# Mutating a minibinder against a PadR family regulator

The target is a PadR family transcriptional regulator from *Paraburkholderia*.

Target sequence: MHAIVHALSLTGPVKADKSLSSHIDLTILAALDKQPMHGYALIAHLREVSDGLFDFPEGTIYPVLHALEQKGFVESDWEIGESGRKRRSYSITAAGKTELAGKAARWAQFSKAIDRFLRAAKVPKKA

Starting minibinder: SKEELEEEYLDYYDMYYDLKEMKSPDAKKALKTLREVRKALNNAKSDEDLEKVAKLLVKLGRQLKKIIKARNKIIGLNQ

Predicted complex (target, then binder):
């Protein structure tokens, strides 16, 4: 009980550090690596390229963008939108590209681990 | 073994906050299955219980592959 509960406690508090426990920042950095976007375009883009799967609310995306900006991985500037109103355009920085590469590598390891598990689960045990 | 199933659960739990923040029905299904795995592991006492946990983990893994493929497309990791 102690070791398992302790491990879950370590993964549980990860929510307080969204950059460590979340792959949302990886996804945002990757999208901005292709082109700068304002926040609502980013939300729409993630939804569209995932056929509706990455349907994140503004309340999730903007705090992550803010955290990435505070860390120096993303920067923003004001620009005049199509309606003539100001909107913030977000772009990835050089430091952000480095962070993206590291996070993408860790994500790839995770993806391979899941594939290994699913492959092993299909192989019959000797019965 | 129970230990191997716990480790696999903890790997999948890494996606818990992603699933919680996503509004899509597929993410909600995966989150429900993740919670079912935790409950089944907590209650597991027999080899039959552990086999049920393993089947739930396979179901969860298949549900997560859809999300993984979508993220891989965005970050440029096709295949």
């Amino acid at each position: 009980m102690h070791a398992i509960v302790h491990a879950l406690s370590l993964t549980g508090p990860v929510k307080a550090d969204k950059s460590l426990s979340s792959h949302i920042d990886l996804t945002i950095l990757a999208a901005l690596d292709k082109q700068p976007m304002h926040g609502y375009a980013l939300i729409a883009h993630l939804r569209e390229v995932s056929d509706g799967l990455f349907d994140f609310p503004e309340g999730t995306i903007y705090p992550v963008l803010h955290a990435l900006e505070q860390k120096g991985f993303v920067e923003s500037d004001w620009e005049i939108g199509e309606s003539g109103r100001k909107r913030r355009s977000y772009s990835i920085t050089a430091a952000g590209k480095t962070e993206l590469a590291g996070k993408a590598a860790r994500w790839a390891q995770f993806s391979k681990a899941i594939d290994r598990f699913l492959r092993a689960a299909k192989v019959p045990k000797k019965a | 073994s129970k230990e191997e199933l716990e480790e696999e659960y903890l790997d999948y739990y890494d996606m818990y906050y992603d699933l919680k923040e996503m509004k899509s029905p597929d993410a909600k299904k995966a989150l429900k299955t993740l919670r079912e795995v935790r409950k089944a592991l907590n209650n597991a006492k027999s080899d039959e219980d552990l086999e049920k946990v393993a089947k739930l983990l396979v179901k969860l893994g298949r549900q997560l592959k859809k999300i993984i493929k979508a993220r891989n497309k965005i970050i440029g990791l096709n295949q």

Every structure and binding outcome here comes from computation, not from experiment.

## The loop after helix 2

The first mutant combines M22V and R38W, and is predicted to destabilize the complex severely relative to the parent (the best design so far, here the starting one). The binder's M22 lies in a loop against target L53, F54 and F56, while R38 in helix 3 has no lasting contact. A short, branched valine may fill that hydrophobic patch poorly, but the mutant has no reliable pose to check.

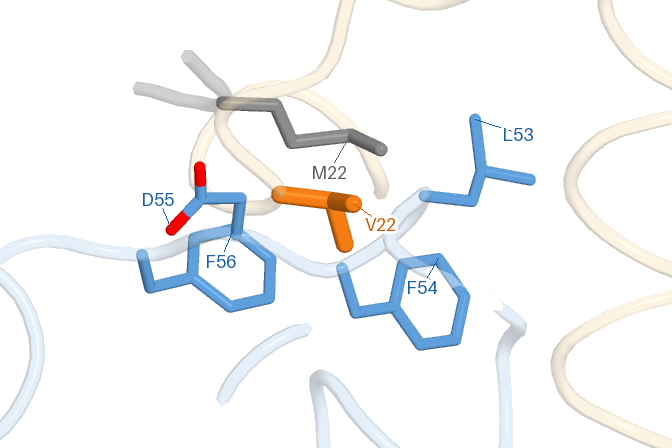
M22V overlaid on the parent's pose near target L53, F54, D55 and F56, with the old side chain gray, the new one orange and target residues blue. Each close-up shows one of several predicted models, with close polar atoms joined by dashes; the discussion ignores those that don't recur across predictions.

With M22F and G61F, predicted binding is essentially unchanged. The binder shifts, and neither phenylalanine, in the loop or in helix 4, settles against the target. Several parent contacts disappear, so the contacts do not explain the tie.

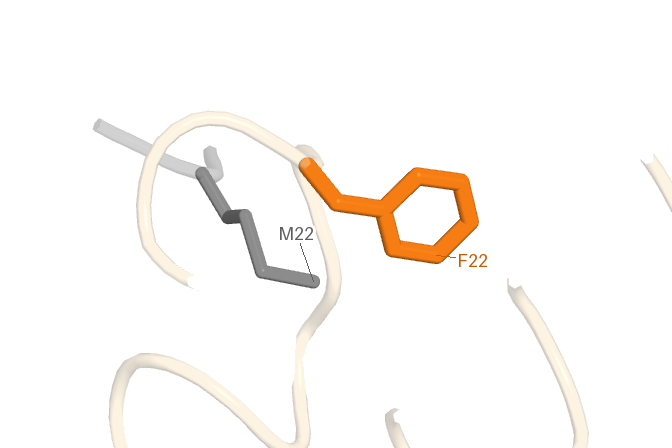
M22F with the parent overlaid on the new pose, where no target residue is near enough to draw.

## Helix 4 and the residues around target H23

E4D with R71Q is predicted to stabilize the complex. Position 4, in helix 1, stays out of the interface. In helix 4, Q71 keeps the arginine's hydrogen bond to target T27 and its packing on F54 and W107, but no longer touches H23. The binder's D18 gains a hydrogen bond to that histidine's side chain, perhaps because the smaller glutamine leaves room. This mutant becomes the parent.

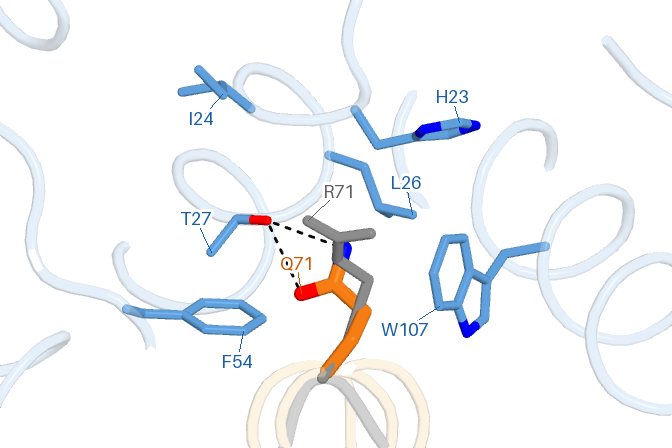
R71Q among target H23, T27, F54 and W107.

D4E, L10M, I68T and Q71R together are expected to hurt. With arginine back, D18 loses its new hydrogen bond. The binder's I68, in helix 4, packs on target W107, F110, S111 and I114, whereas the smaller, polar threonine reaches only W107. Either loss could matter; E4 and M10 make no stable contact.

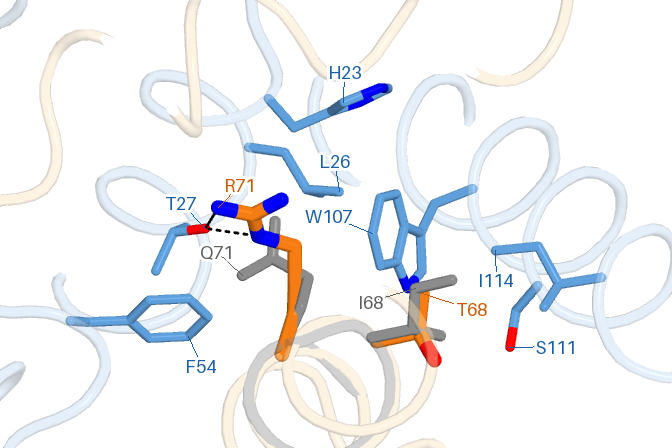
Q71R and I68T with target H23, T27, F54, W107, S111 and I114.

For E8A, Y17K, V58T and Q71D, predicted binding is sharply reduced. No dependable pose emerges. In the parent, E8 and V58 both lean on target F117, and Y17 only grazes the target. Aspartate at 71 may be too short to reach target T27, and would put a charge beside aromatic rings.

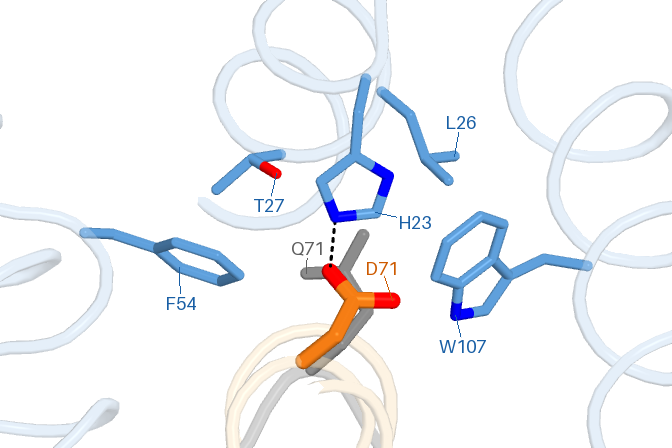
Q71D near target H23, T27, F54 and W107.

## Helix 2 and the loop before it

The combination L10A, E21F, A70P and L77F is expected to hurt badly. Again the pose is uncertain. Phenylalanine cannot reproduce the hydrogen bond from E21, in helix 2, to target T60. Proline may also distort helix 4 where A70 nestles against target S50 and F54.

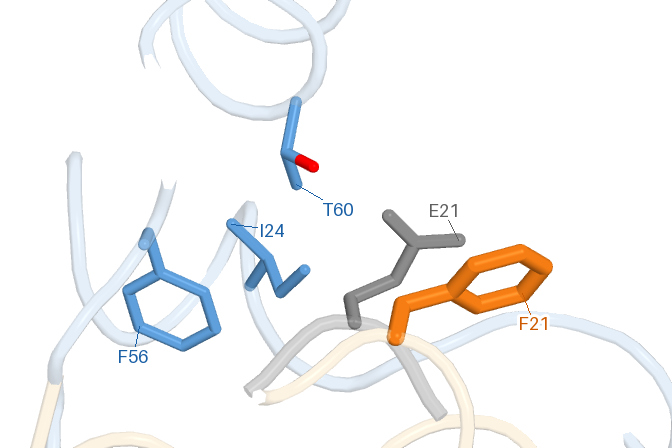
E21F overlaid on the parent's pose beside target I24, F56 and T60.

E8I, L10D, D11F and Y17E leave predicted binding about level. The binder's D11 only brushes target F110, while F11 packs on L8, F110, A113 and I114. The binder's I8 also adds target L8, although L57 loses target F117. More hydrophobic contact is evidently no guarantee of a predicted gain.

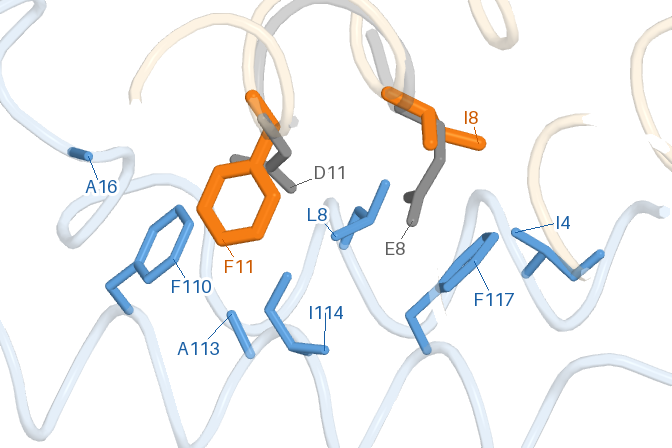
D11F and E8I near target L8, F110, A113, I114 and F117.

A mutant carrying E7F, D14E, D18N and L57F is predicted to destabilize the complex strongly. In the parent, D14 and D18 of helix 2 both hydrogen-bond to target H23. The longer E14 and neutral N18 lose those bonds, and the binder shifts. The new phenylalanines find hydrophobic partners, which apparently do not compensate.

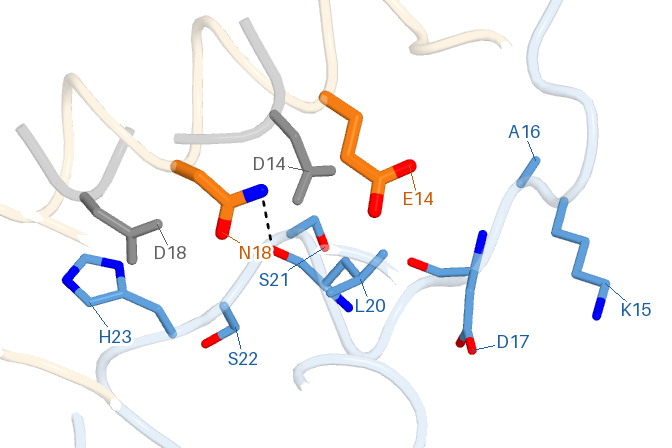
D18N and D14E near target L20, S21, S22 and H23.

L10V plus Y17I is expected to make little difference. The binder's I17 packs on target L20, S21 and S22, where tyrosine barely reaches the two serines, and V10 has no steady partner. This edge of the site seems tolerant but unrewarding.

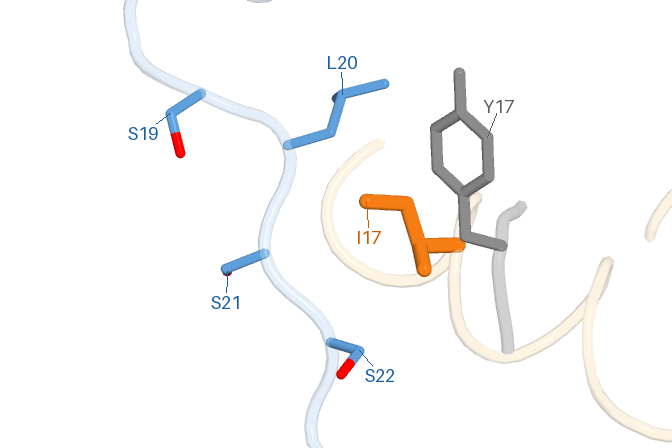
Y17I beside target S19, L20, S21 and S22.

Predicted binding is reduced by E8M, D11S, M15L and I67R. L15 retains methionine's packing on target W107 and F110, and R67 still touches target F54, though a charge may suit that surface less well. The clearer losses lie elsewhere: the hydrogen bond from D14 to target H23, and the backbone pairing of K23 with target D55.

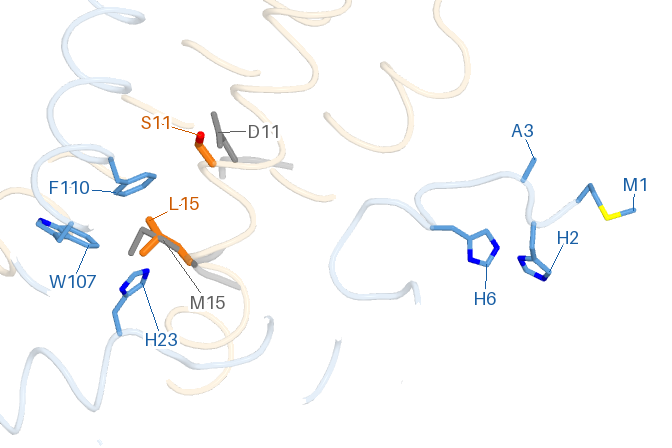
M15L and D11S near target H23, W107 and F110.

## Around target H23 and L53 to P57

K23R with Q71K leaves predicted binding roughly unchanged. The binder adopts a different pose, giving up the bonds from position 23 to target D55 and from position 71 to target T27. Neither new residue has a steady contact, so the tie says little about how they would fit the original site.

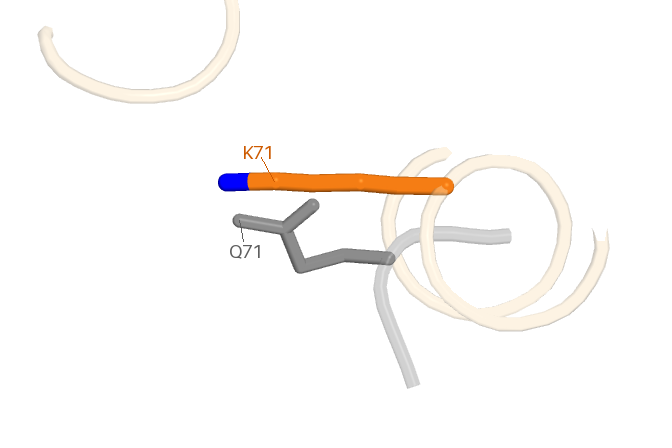
Q71K with the parent overlaid on the new pose, with no target residue in drawing range.

Y12R, M22L, K23Y and A27I are predicted to destabilize the complex. The binder's Y12 rests on target I114 and F117, but R12 finds no partner, plausibly because that hydrophobic surface disfavors charge. In the shifted pose, L22 moves from target F54 and F56 to T60, and Y23 trades target D55 and P57 for I24.

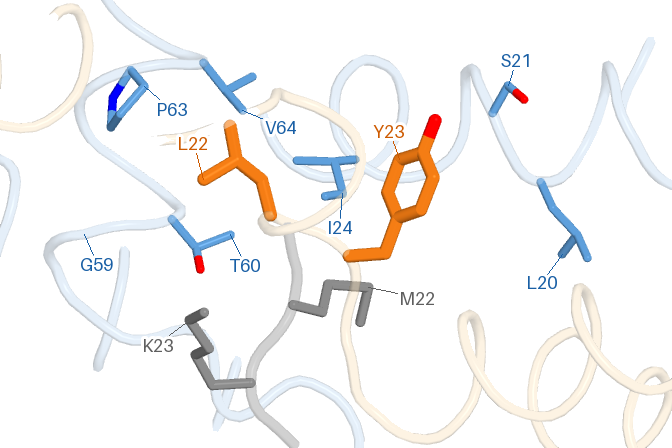
M22L and K23Y near target I24 and T60, with the parent overlaid on the new pose.

Pairing D18N with A27I is expected to hurt considerably. The binder shifts, and N18 lies against target L8 and F110, keeping only a backbone hydrogen bond with H23. The binder's D14 loses that histidine too, while I27 in helix 3 makes no stable contact. The carboxylate at 18 may help hold helix 2 in register, although A27I could contribute to the drop.

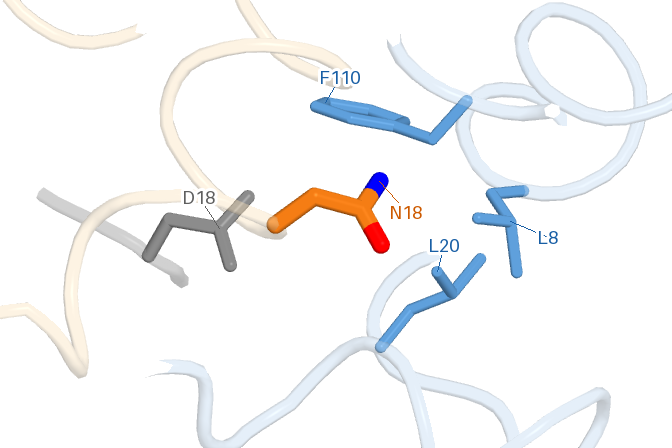
D18N near target L8, L20 and F110, with the parent overlaid on the new pose.

With E8S, D18S, E21V and K66R, predicted binding is reduced. The shorter S18 only skims target H23, and S8 lets go of target F117. V21 still packs on target F56 and T60 but cannot donate or accept a side-chain hydrogen bond. R66 gains target L53, seemingly too little to offset these losses as the pose shifts.

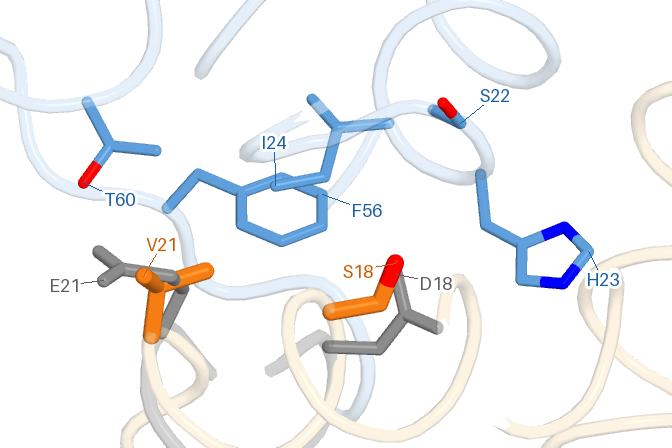
E21V and D18S near target H23, I24, F56 and T60.

M22I and I74R are expected neither to help nor to hurt appreciably. In the parent, I74 of helix 4 packs on target T27, V49 and F54. The mutant binds in another pose in the model, with neither new side chain engaged, so the contacts leave this result unexplained.

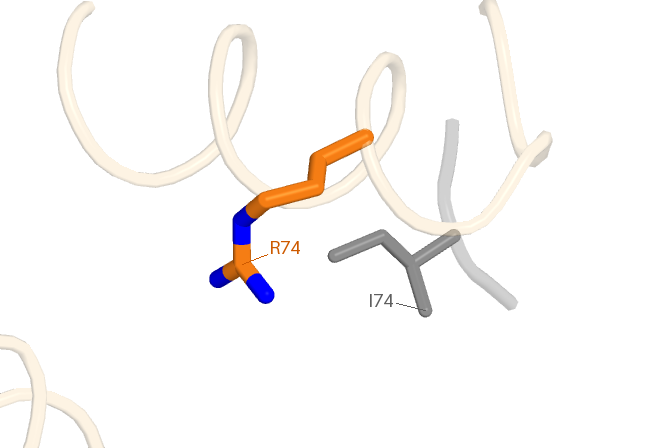
I74R with the parent overlaid on the new pose, without any target residue close enough to show.

M22L and I67F together are expected to help. L22 preserves methionine's packing on target F54 and F56, while F67 in helix 4 covers target L53 as well as F54. The broader ring may seal this patch better. The earlier mutant containing M22L fared worse with different companions, and neither mutation is tested alone. Both carry forward into the new parent.

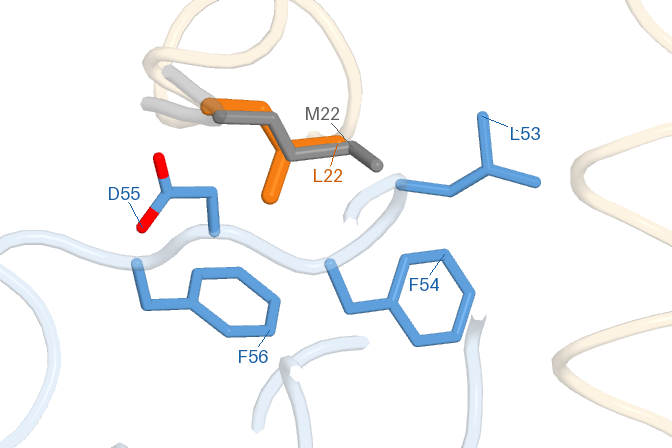
M22L against target L53, F54, D55 and F56.

Predicted binding falls steeply with E8I, E21L, K23N and Q71R. Most packing survives, and N23 keeps the backbone pairing with target D55. However, L21 cannot hydrogen-bond to target T60, and R71 again touches target H23 while D18 loses its bond to that side chain. These polar losses are a plausible cause.

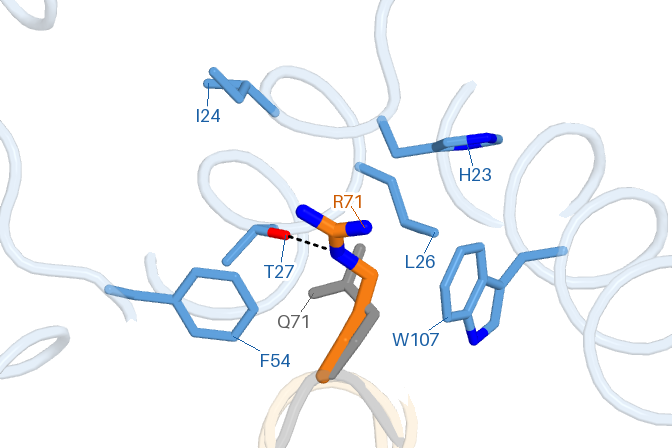
Q71R among target H23, T27, F54 and W107.

## Both ends of the interface

D11E, Y12L, D18K and I75G are predicted to destabilize the complex greatly. In a shifted pose, E11 and L12 both lose target F117. K18 reaches target T27 but gives up the bond to the H23 side chain. Glycine at 75 removes helix 4's packing there on target L26 and W107, barely reaches A30, and may loosen the helix.

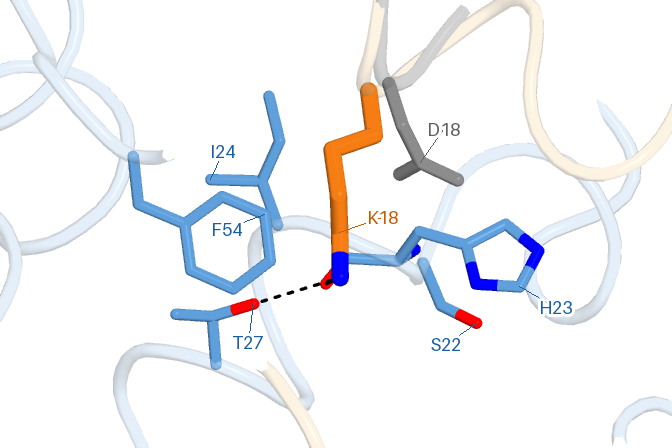
D18K near target H23, I24, T27 and F54.

With the loop mutations L10P, Y12F, K23Q and L77N, predicted binding is improved. Where L10 has no steady contact, P10 packs on target A113, I114 and F117; its rigid ring may shape the loop to fit. F12 keeps tyrosine's partners, Q23 keeps the backbone bond to target D55, and N77 releases target A108. The pose shifts, bringing the binder's Y9 onto target A3. No single mutation can be credited, and all four are kept.

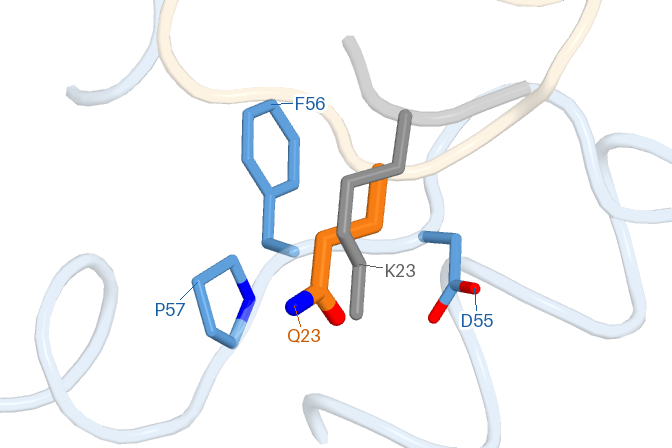
K23Q beside target D55, F56 and P57.

## What the target wants from a binder

That mutant is the best design overall, with a confidently modelled interface and predicted binding far better than at the start. It carries E4D, L10P, Y12F, M22L, K23Q, I67F, R71Q and L77N.

Final minibinder: SKEDLEEEYPDFYDMYYDLKELQSPDAKKALKTLREVRKALNNAKSDEDLEKVAKLLVKLGRQLKKFIKAQNKIIGNNQ

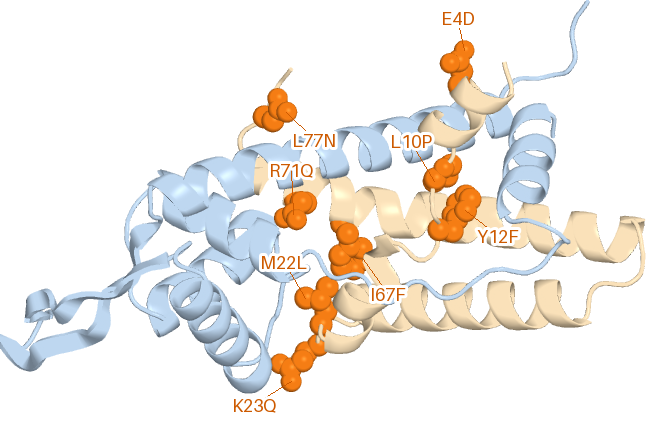
The final complex, with the target pale blue, the binder pale orange and side chains that differ from the start as orange spheres.

The predictions favor hydrophobic cover on two target surfaces. Binder L22, F67, A70 and I74 surround target F54 and its neighbors. Binder P10, F12, M15, L57, V58, I68 and I75 cover the stretch from target W107 to F117.

They also favor precisely sized polar groups: aspartates at binder positions 14 and 18 for target H23, glutamate at 21 for T60, and glutamine at 71 for T27. Position 23 bonds to target D55 through its backbone, which lysine, asparagine and glutamine all manage.

Because mutations always come in groups, the warnings are inferences. Every mutant replacing D18 or E21, or restoring R71, has reduced predicted binding. The predictions also argue against shrinking I68 or I75, losing the aromatic ring at 12, or putting proline inside helix 4. Extra packing at 11 or 17 brings no evident gain.